# Designing a nanobody against a Chloroflexota nucleotidyl transferase domain

The target is a polymerase nucleotidyl transferase domain-containing protein from Chloroflexota.

Target sequence: MATSNPSRVKIKIPKKELIALCRRYQVQKLALFGSVLGNNFSADSDVDVLVSFLPNARIGLLTFSRLQRELAELFHRPVDLVPMDGLKPLIRDSVLADIEEIYAA

Starting nanobody, numbered sequentially along its chain: QVQLVESGGGSAQPGGSLRLSCAVSGSIFQVLSGGWFRQAPGKQRELVARIRAYSGNLNYADSVKGRFTISRDNGWNTVYLQSNSLKPEDSAVYYCNVRGISASTGRVENYWGQGTQVTVSS

Predicted starting complex, target first:
Amino acid sequence: MATSNPSRVKIKIPKKELIALCRRYQVQKLALFGSVLGNNFSADSDVDVLVSFLPNARIGLLTFSRLQRELAELFHRPVDLVPMDGLKPLIRDSVLADIEEIYAA
Amino acid sequence: QVQLVESGGGSAQPGGSLRLSCAVSGSIFQVLSGGWFRQAPGKQRELVARIRAYSGNLNYADSVKGRFTISRDNGWNTVYLQSNSLKPEDSAVYYCNVRGISASTGRVENYWGQGTQVTVSS
């Protein structure tokens, strides 16, 4: 399910379109991290996004790249899409300490 | 501390080529992307090319597609821009950018070089 657009999020989240996109790509969770949540976010800033997929999803790199492009179109900004299990263990706790979930299945 | 140093700029004739290099010194714990931006006098800085670390996805400005190629070494110690079929409109200061996650803060940091001038004669 998509959540509401919290006040610290510096971009507009089109809720209906996000839900449809996440369902199509079998997303389990989508969360924002990085500058989009902070005071230094600018018109040129990338949107950093963490993603996890439903257990039965088979998401290859081509499909992952397409999701990244579609999110960029949706947010009208470049998107850096990172799988949650793609974070190195040493930094995972630090990154996860400051995220904003925007969709959960 | 992380430093990015561009090299390989200079003067070219129309139709010529330059290979830009960006040496990355220091430690970036997890690279998210590398890229090249450019800024001509009186204009805003614009993206030229980007390569994303996880997906390998490439993005190019429309004005350079088919002429410029971004690449990097396996360790992200160097990011390259092969710039072919140069035009006077490509004249600008070119900046290397690397985005990565700092282990000490858990935050995404943008690292920028100081720039290298590319001048294509008119």
């Amino acid at each position: 399910m998509a959540t509401s657009n919290p006040s610290r999020v510096k971009i507009k989240i089109p809720k209906k379109e996000l839900i449809a996109l996440c369902r199509r790509y079998q997303v389990q969770k989508l969360a924002l991290f990085g500058s989009v949540l902070g005071n230094n976010f600018s018109a040129d800033s990338d949107v950093d996004v963490l993603v996890s997929f439903l257990p039965n999803a088979r998401i290859g790199l081509l499909t992952f790249s397409r999701l990244q492009r579609e999110l960029a179109e949706l947010f009208h900004r470049p998107v850096d899409l990172v799988p949650m299990d793609g974070l190195k263990p040493l930094i995972r706790d630090s990154v996860l300490a400051d995220i904003e979930e925007i969709y959960a299945a | 501390q992380v430093q990015l140093v561009e090299s390989g700029g200079g003067s070219a004739q129309p139709g010529g080529s330059l290979r830009l290099s960006c040496a990355v010194s220091g430690s970036i714990f997890q690279v998210l992307s590398g890229g090249w931006f450019r800024q001509a006098p009186g204009k805003q800085r614009e993206l030229v090319a980007r390569i994303r670390a996880y997906s390998g996805n490439l993005n190019y400005a429309d004005s350079v597609k088919g002429r410029f190629t971004i690449s990097r070494d396996n360790g992200w110690n160097t990011v390259y821009l092969q710039s072919n079929s140069l035009k006077p409109e490509d004249s600008a200061v070119y900046y290397c950018n690397v985005r990565g996650i700092s282990a000490s803060t858990g935050r995404v940091e943008n690292y920028w070089g100081q720039g290298t001038q590319v001048t294509v004669s008119s």

Every structure and binding outcome here is a computational prediction, not a measurement.

## 1. R50H

Problem: What does R50H, in CDR2 of the starting nanobody, do to binding?

Solution: It is predicted to diminish binding. R50 only grazes the target's D46, and H50 makes no lasting contact. Arginine's reach and positive charge probably suit this acidic loop better. The starting design remains the current lead.

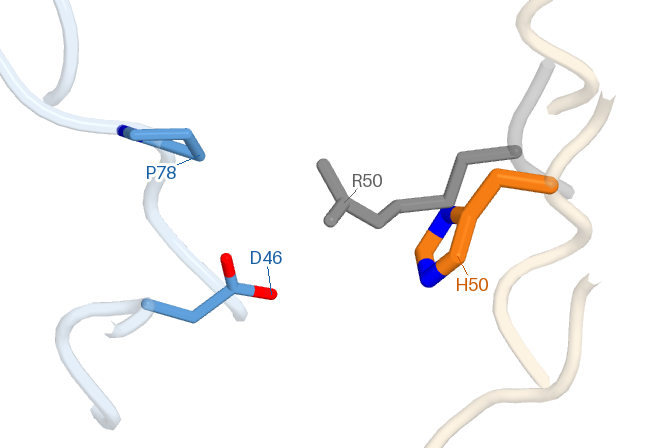
R50H near the target's D46 and P78, with the old side chain gray, the new one orange and target residues blue. These views use one predicted model apiece and draw its polar contacts as dashes; some don't hold up in repeat predictions, and the text doesn't count them.

## 2. F29W, R99K and A103M

Problem: How does a mutant combining F29W in CDR1 with R99K and A103M in CDR3 fare?

Solution: Predicted binding is essentially unchanged, so none is kept. W29 retains the backbone hydrogen bond to the target's K88 but packs only against I91, losing K88 and L90. K99 preserves the salt bridges to the target's D46, D48 and D80, while M103 loses a faint touch on I91. The binder's R107 gains a salt bridge to the target's D98, so gains and losses may cancel.

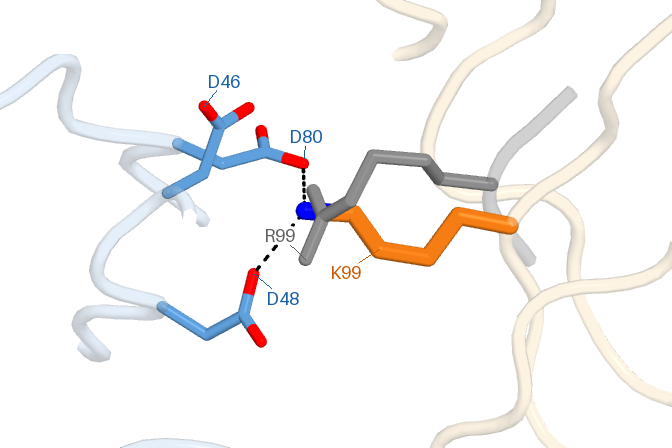
R99K with the target's D46, D48 and D80.

## 3. Y54M

Problem: What happens when Y54M replaces a CDR2 aromatic ring with a flexible side chain?

Solution: The mutation is predicted to boost binding and becomes part of the current lead. Y54 rests against the target's F64 and P83, and M54 extends this packing to V82 and G86. Methionine may mold better to this nonpolar patch. The binder's S55 and N57 also gain hydrogen bonds to the target's S65.

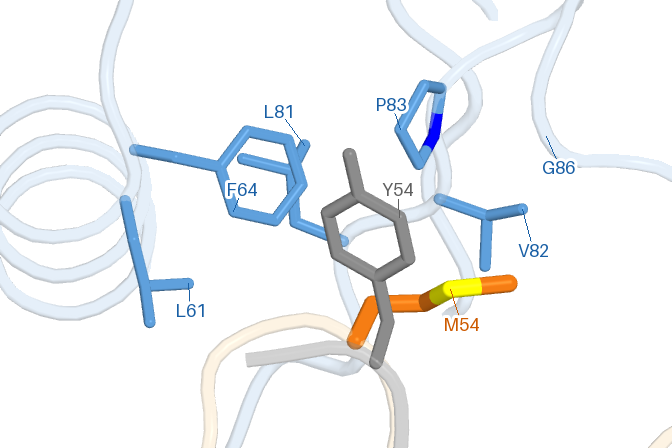
Y54M among the target's L61, F64, V82, P83 and G86.

## 4. R52W

Problem: How does the current lead respond to R52W in CDR2?

Solution: A large boost in binding is predicted, and W52 is carried forward. R52 forms salt bridges with the target's D46 and D80, whereas W52 packs against Q68 and D80. A broad ring apparently offers more here than a charge, perhaps because the binder's R99 already serves this acidic patch.

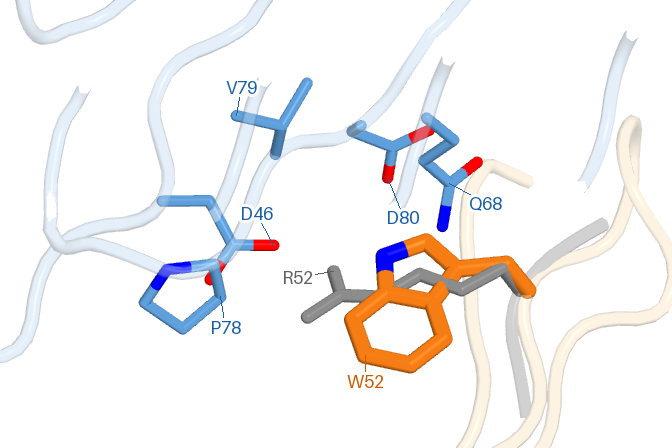
R52W with the target's D46, Q68 and D80.

## 5. N57I

Problem: What is the effect of N57I, which makes a polar CDR2 position hydrophobic?

Solution: It is predicted to diminish binding sharply and is dropped. N57 hydrogen bonds to the target's R69 and to both the backbone and side chain of S65. Isoleucine's side chain cannot form such bonds and merely leans on S65, which likely explains the loss.

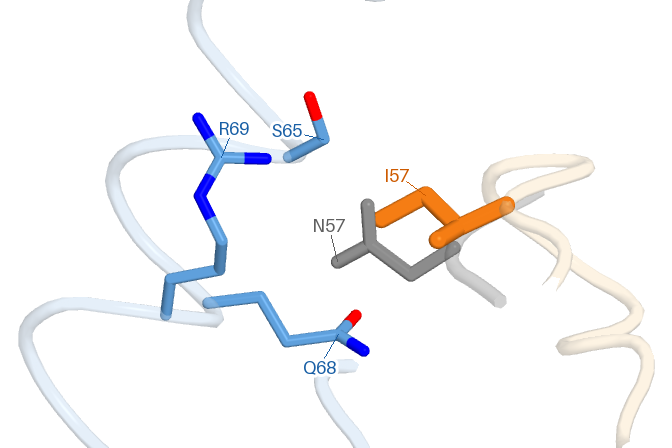
N57I beside the target's S65, Q68 and R69.

## 6. F29W, L32E and S55G

Problem: What comes of combining F29W and L32E in CDR1 with S55G in CDR2?

Solution: Predicted binding is greatly diminished, and the current lead stands. The mutant cannot be placed reliably on the target, so its contacts are unknown. In the current lead, F29 lies against the target's K88, L90 and I91, L32 skims D48, D80 and V82, and S55 meets F64 and Q68. E32 might be repelled by the aspartates, but no single mutation can be blamed.

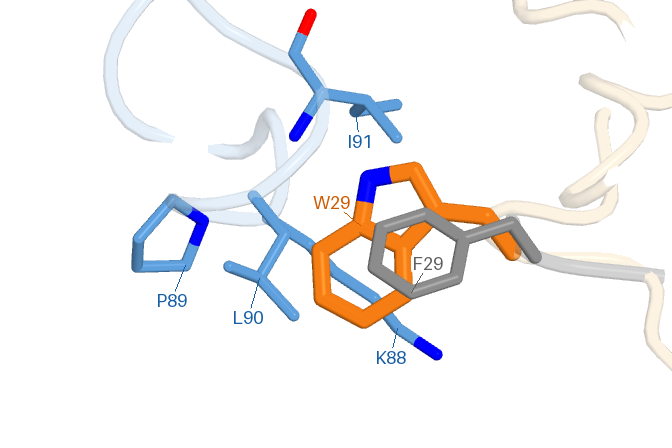
F29W, overlaid on the earlier design's pose, with the target's K88, P89, L90 and I91.

## 7. S33N

Problem: How does the small-to-larger polar mutation S33N in CDR1 affect binding?

Solution: Binding is predicted to diminish, so S33 stays. Serine scarcely reaches the target's D80, while N33 hydrogen bonds to D46 and D80. The binder's Q30 loses its packing on the target's L87, but the contacts do not clearly explain the result. Extra hydrogen bonds need not improve a design.

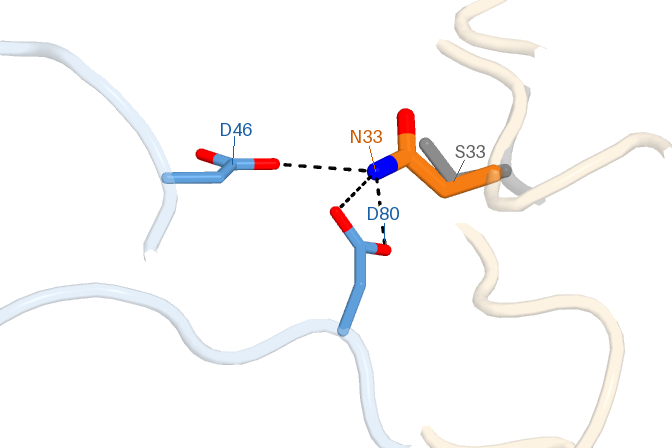
S33N with the target's D46 and D80.

## 8. W52Y, I101L and A103G

Problem: What do W52Y in CDR2 and I101L and A103G in CDR3 do together?

Solution: They are predicted to boost binding, and all join the current lead. Y52 gives up packing on the target's Q68, keeps D80, and both packs against and hydrogen bonds to D46. L101 holds the target's I91 but releases V95, and G103 brushes L90 and I91, where alanine had no stable contact. Tyrosine's hydroxyl is a plausible contributor, though the mutations are not tested separately.

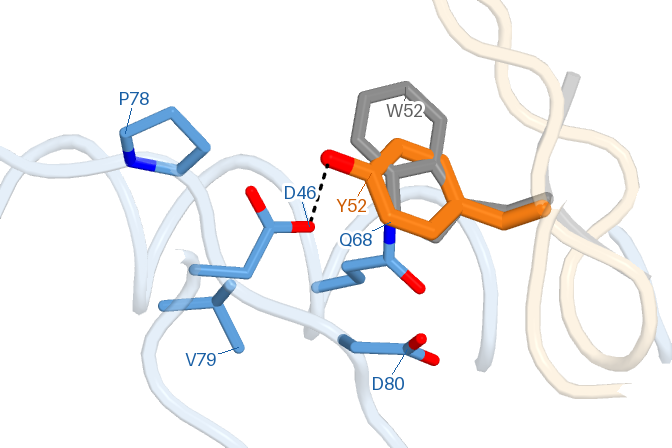
W52Y with the target's D46, Q68 and D80.

## 9. S55E

Problem: What follows when S55E introduces a long acidic side chain into CDR2?

Solution: The prediction is for greatly diminished binding, so S55 is retained. Serine packs against the target's F64 and hydrogen bonds to Q68, but E55 only grazes L61. The binder's Y52 also loses its hydrogen bond to the target's D46, and N57 loses its bond to the target's S65 backbone. Glutamate's size or charge seems to unsettle the loop.

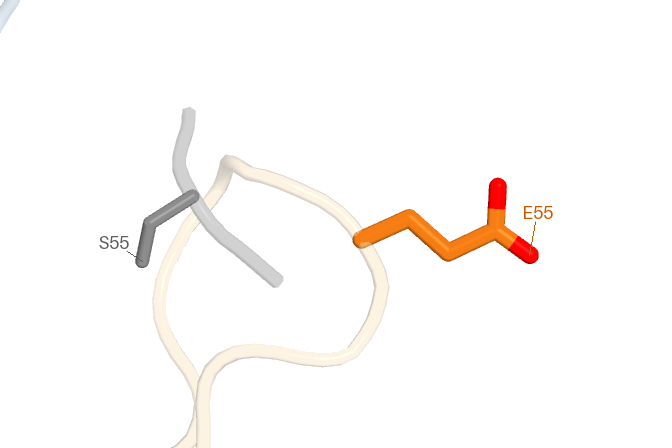
S55E, with the old binder overlaid on the new pose and no target residue near enough to draw.

## 10. Q30N

Problem: What does shortening a CDR1 side chain with Q30N do?

Solution: Q30N is predicted to diminish binding and is set aside. N30 keeps the hydrogen bonds to the backbone of the target's G86 and K88 but no longer packs against L87 and K88. The binder's F29 also loses its packing on that lysine. Glutamine's extra methylene probably makes for a closer fit.

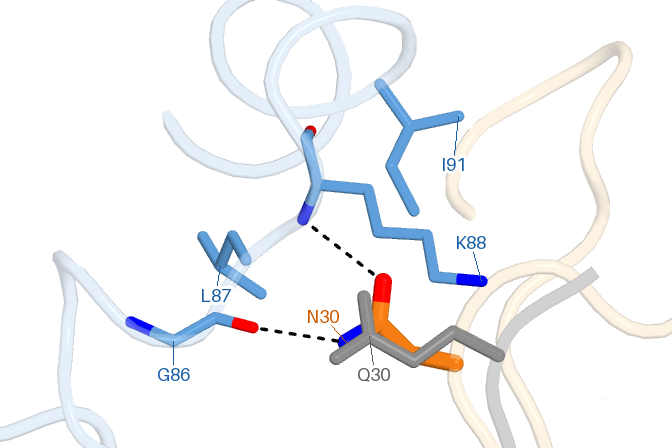
Q30N with the target's G86, L87, K88 and I91.

## 11. Y52D

Problem: How does the CDR2 mutant Y52D compare with the current lead?

Solution: Its binding is predicted to diminish steeply, and Y52 stays. D52 hydrogen bonds to the target's Q68 but forfeits tyrosine's contacts with D46 and D80, and puts a negative charge close to D80. Repulsion and the missing ring are the likely causes.

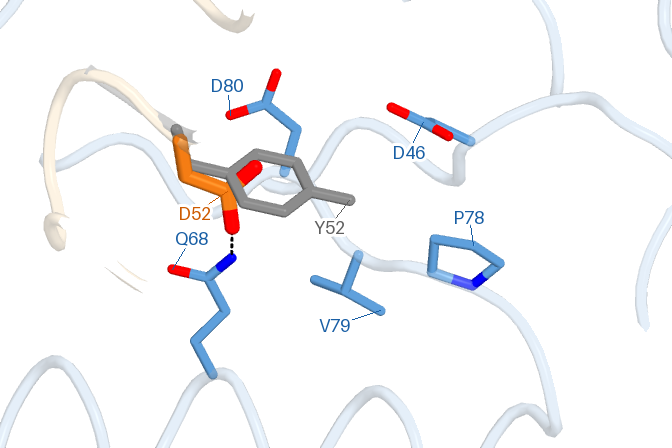
Y52D with the target's D46, Q68 and D80.

## 12. L32N, R50M and S55F

Problem: What results from L32N in CDR1 together with R50M and S55F in CDR2?

Solution: This combination is predicted to diminish binding severely and is discarded. No dependable bound arrangement emerges. L32 has only marginal contact with the target's D80 and V82, but R50 by now forms a salt bridge with the target's D46, which methionine cannot do. F55 may also be too bulky beside the target's F64. Their separate effects remain unknown.

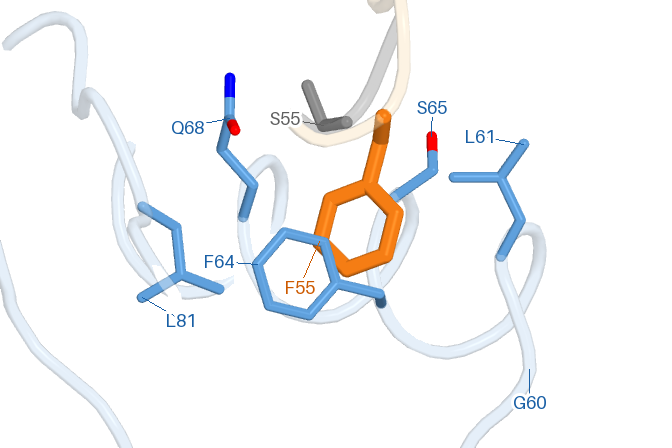
S55F, overlaid on the earlier design's pose, with the target's L61, F64, S65 and Q68.

## 13. S55D

Problem: What about S55D, a shorter acid at the same CDR2 position as S55E?

Solution: It too is predicted to diminish binding strongly, leaving S55 in place. D55 still packs against the target's F64, but hydrogen bonds to S65 instead of Q68. The binder's N57 shifts its bonding from the target's S65 to Q68, and Y52 again loses its bond to the target's D46. Both acids thus appear to disturb a network that small, neutral serine supports.

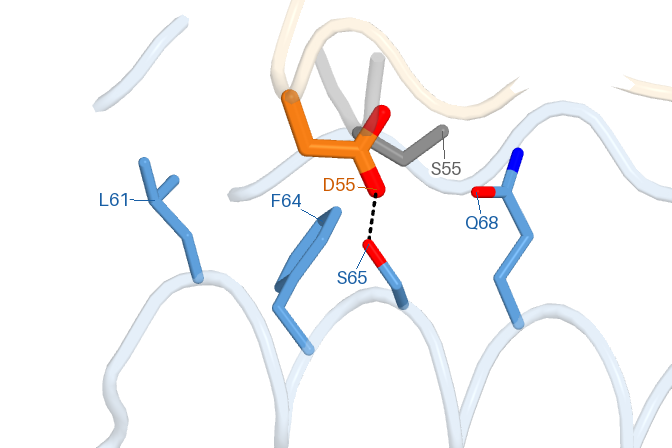
S55D with the target's L61, F64, S65 and Q68.

## 14. R50I

Problem: What does the branched, nonpolar mutation R50I do in CDR2?

Solution: A steep drop in binding is predicted, so R50 is kept. Its salt bridge to the target's D46 gives way to a glancing contact from I50. As with R50H, the result suggests that this position needs a long, positively charged side chain.

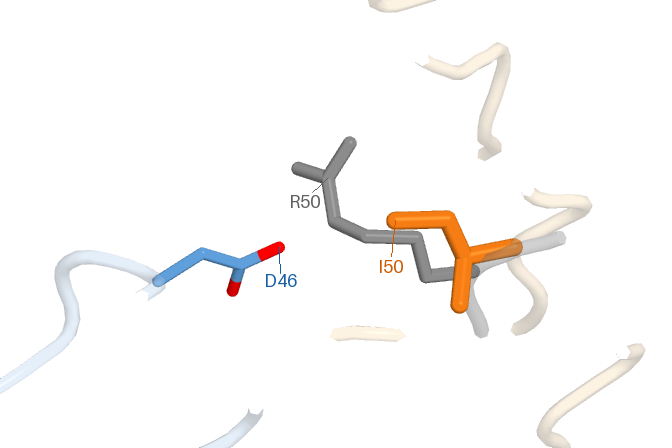
R50I with the target's D46.

## 15. G103R

Problem: How does G103R, which adds bulk and charge to CDR3, affect binding?

Solution: Binding is predicted to stay about level, and G103 remains. Either residue just brushes the target's L90 and I91. The position probably lies at the rim of the interface, where arginine has room but no partner.

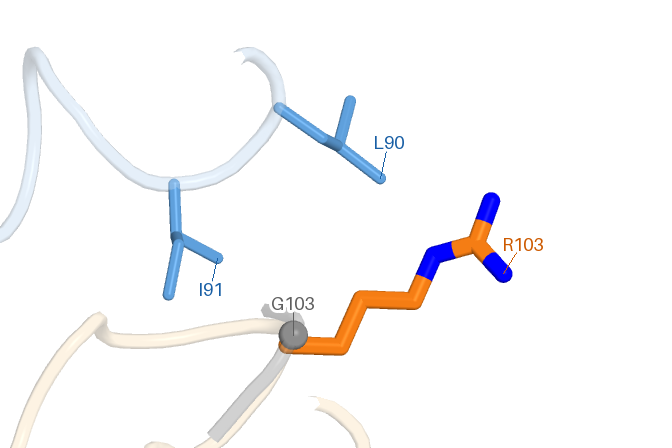
G103R with the target's L90 and I91.

## 16. G106V

Problem: What happens when G106V replaces a CDR3 glycine with a branched residue?

Solution: Binding is predicted to diminish greatly, and the mutation is rejected. G106 lightly touches the target's I91, S94 and V95, whereas V106 packs against S94. The binder's L101 and V108 even gain packing on the target's V95 and G34, respectively. These contacts do not explain the loss, though the loop may need glycine's backbone freedom.

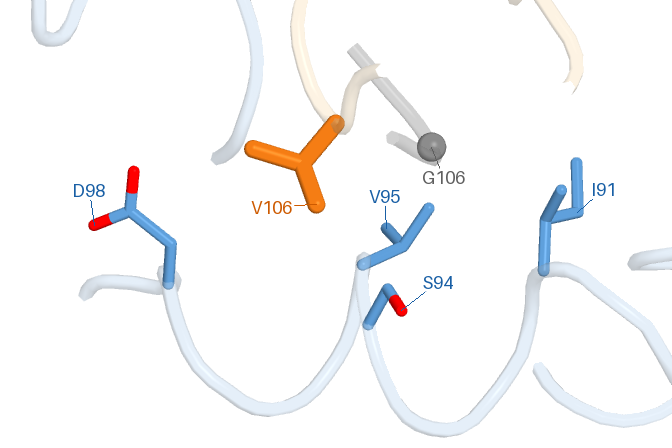
G106V with the target's I91, S94, V95 and D98.

## The final design and what the target wants

The best design is mutant 8, which carries R52Y, Y54M, I101L and A103G relative to the start. It is predicted to bind far better than the starting nanobody, with a confidently modelled interface.

Final sequence: QVQLVESGGGSAQPGGSLRLSCAVSGSIFQVLSGGWFRQAPGKQRELVARIYAMSGNLNYADSVKGRFTISRDNGWNTVYLQSNSLKPEDSAVYYCNVRGLSGSTGRVENYWGQGTQVTVSS

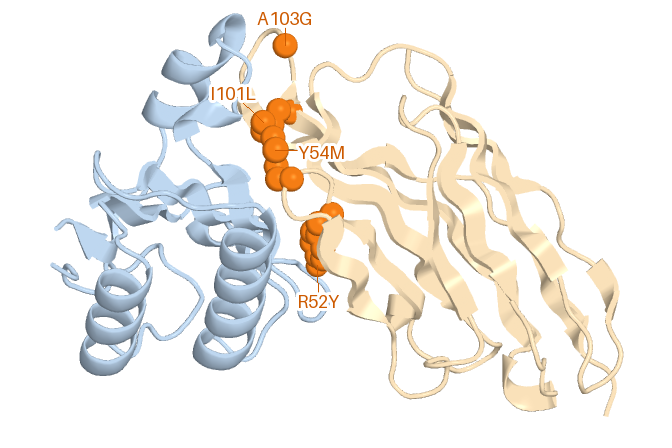
The final complex, with the target pale blue, the binder pale orange and side chains that differ from the start as orange spheres.

At the target's acidic patch, the predictions favor positive charges alongside an aromatic ring. The binder's R50 pairs with the target's D46, R99 with D48 and D80, and framework R45 with D44. Position 52 does best with tryptophan or tyrosine lying against the target's D80.

The rest of CDR2 favors flexible methionine at 54 against the target's V82, P83 and G86, small neutral serine at 55 by F64 and Q68, and asparagine at 57 bonding to S65 and R69. In CDR1, glutamine at 30 fits the target's G86–K88 loop better than asparagine. The binder's hydrophobic F29 and L101 cover the target's I91, and V108 meets its F33, while position 103 appears tolerant.

The predictions argue against acids at binder positions 52 and 55, against replacing R50, and against isoleucine at 57, asparagine at 33 or valine at 106.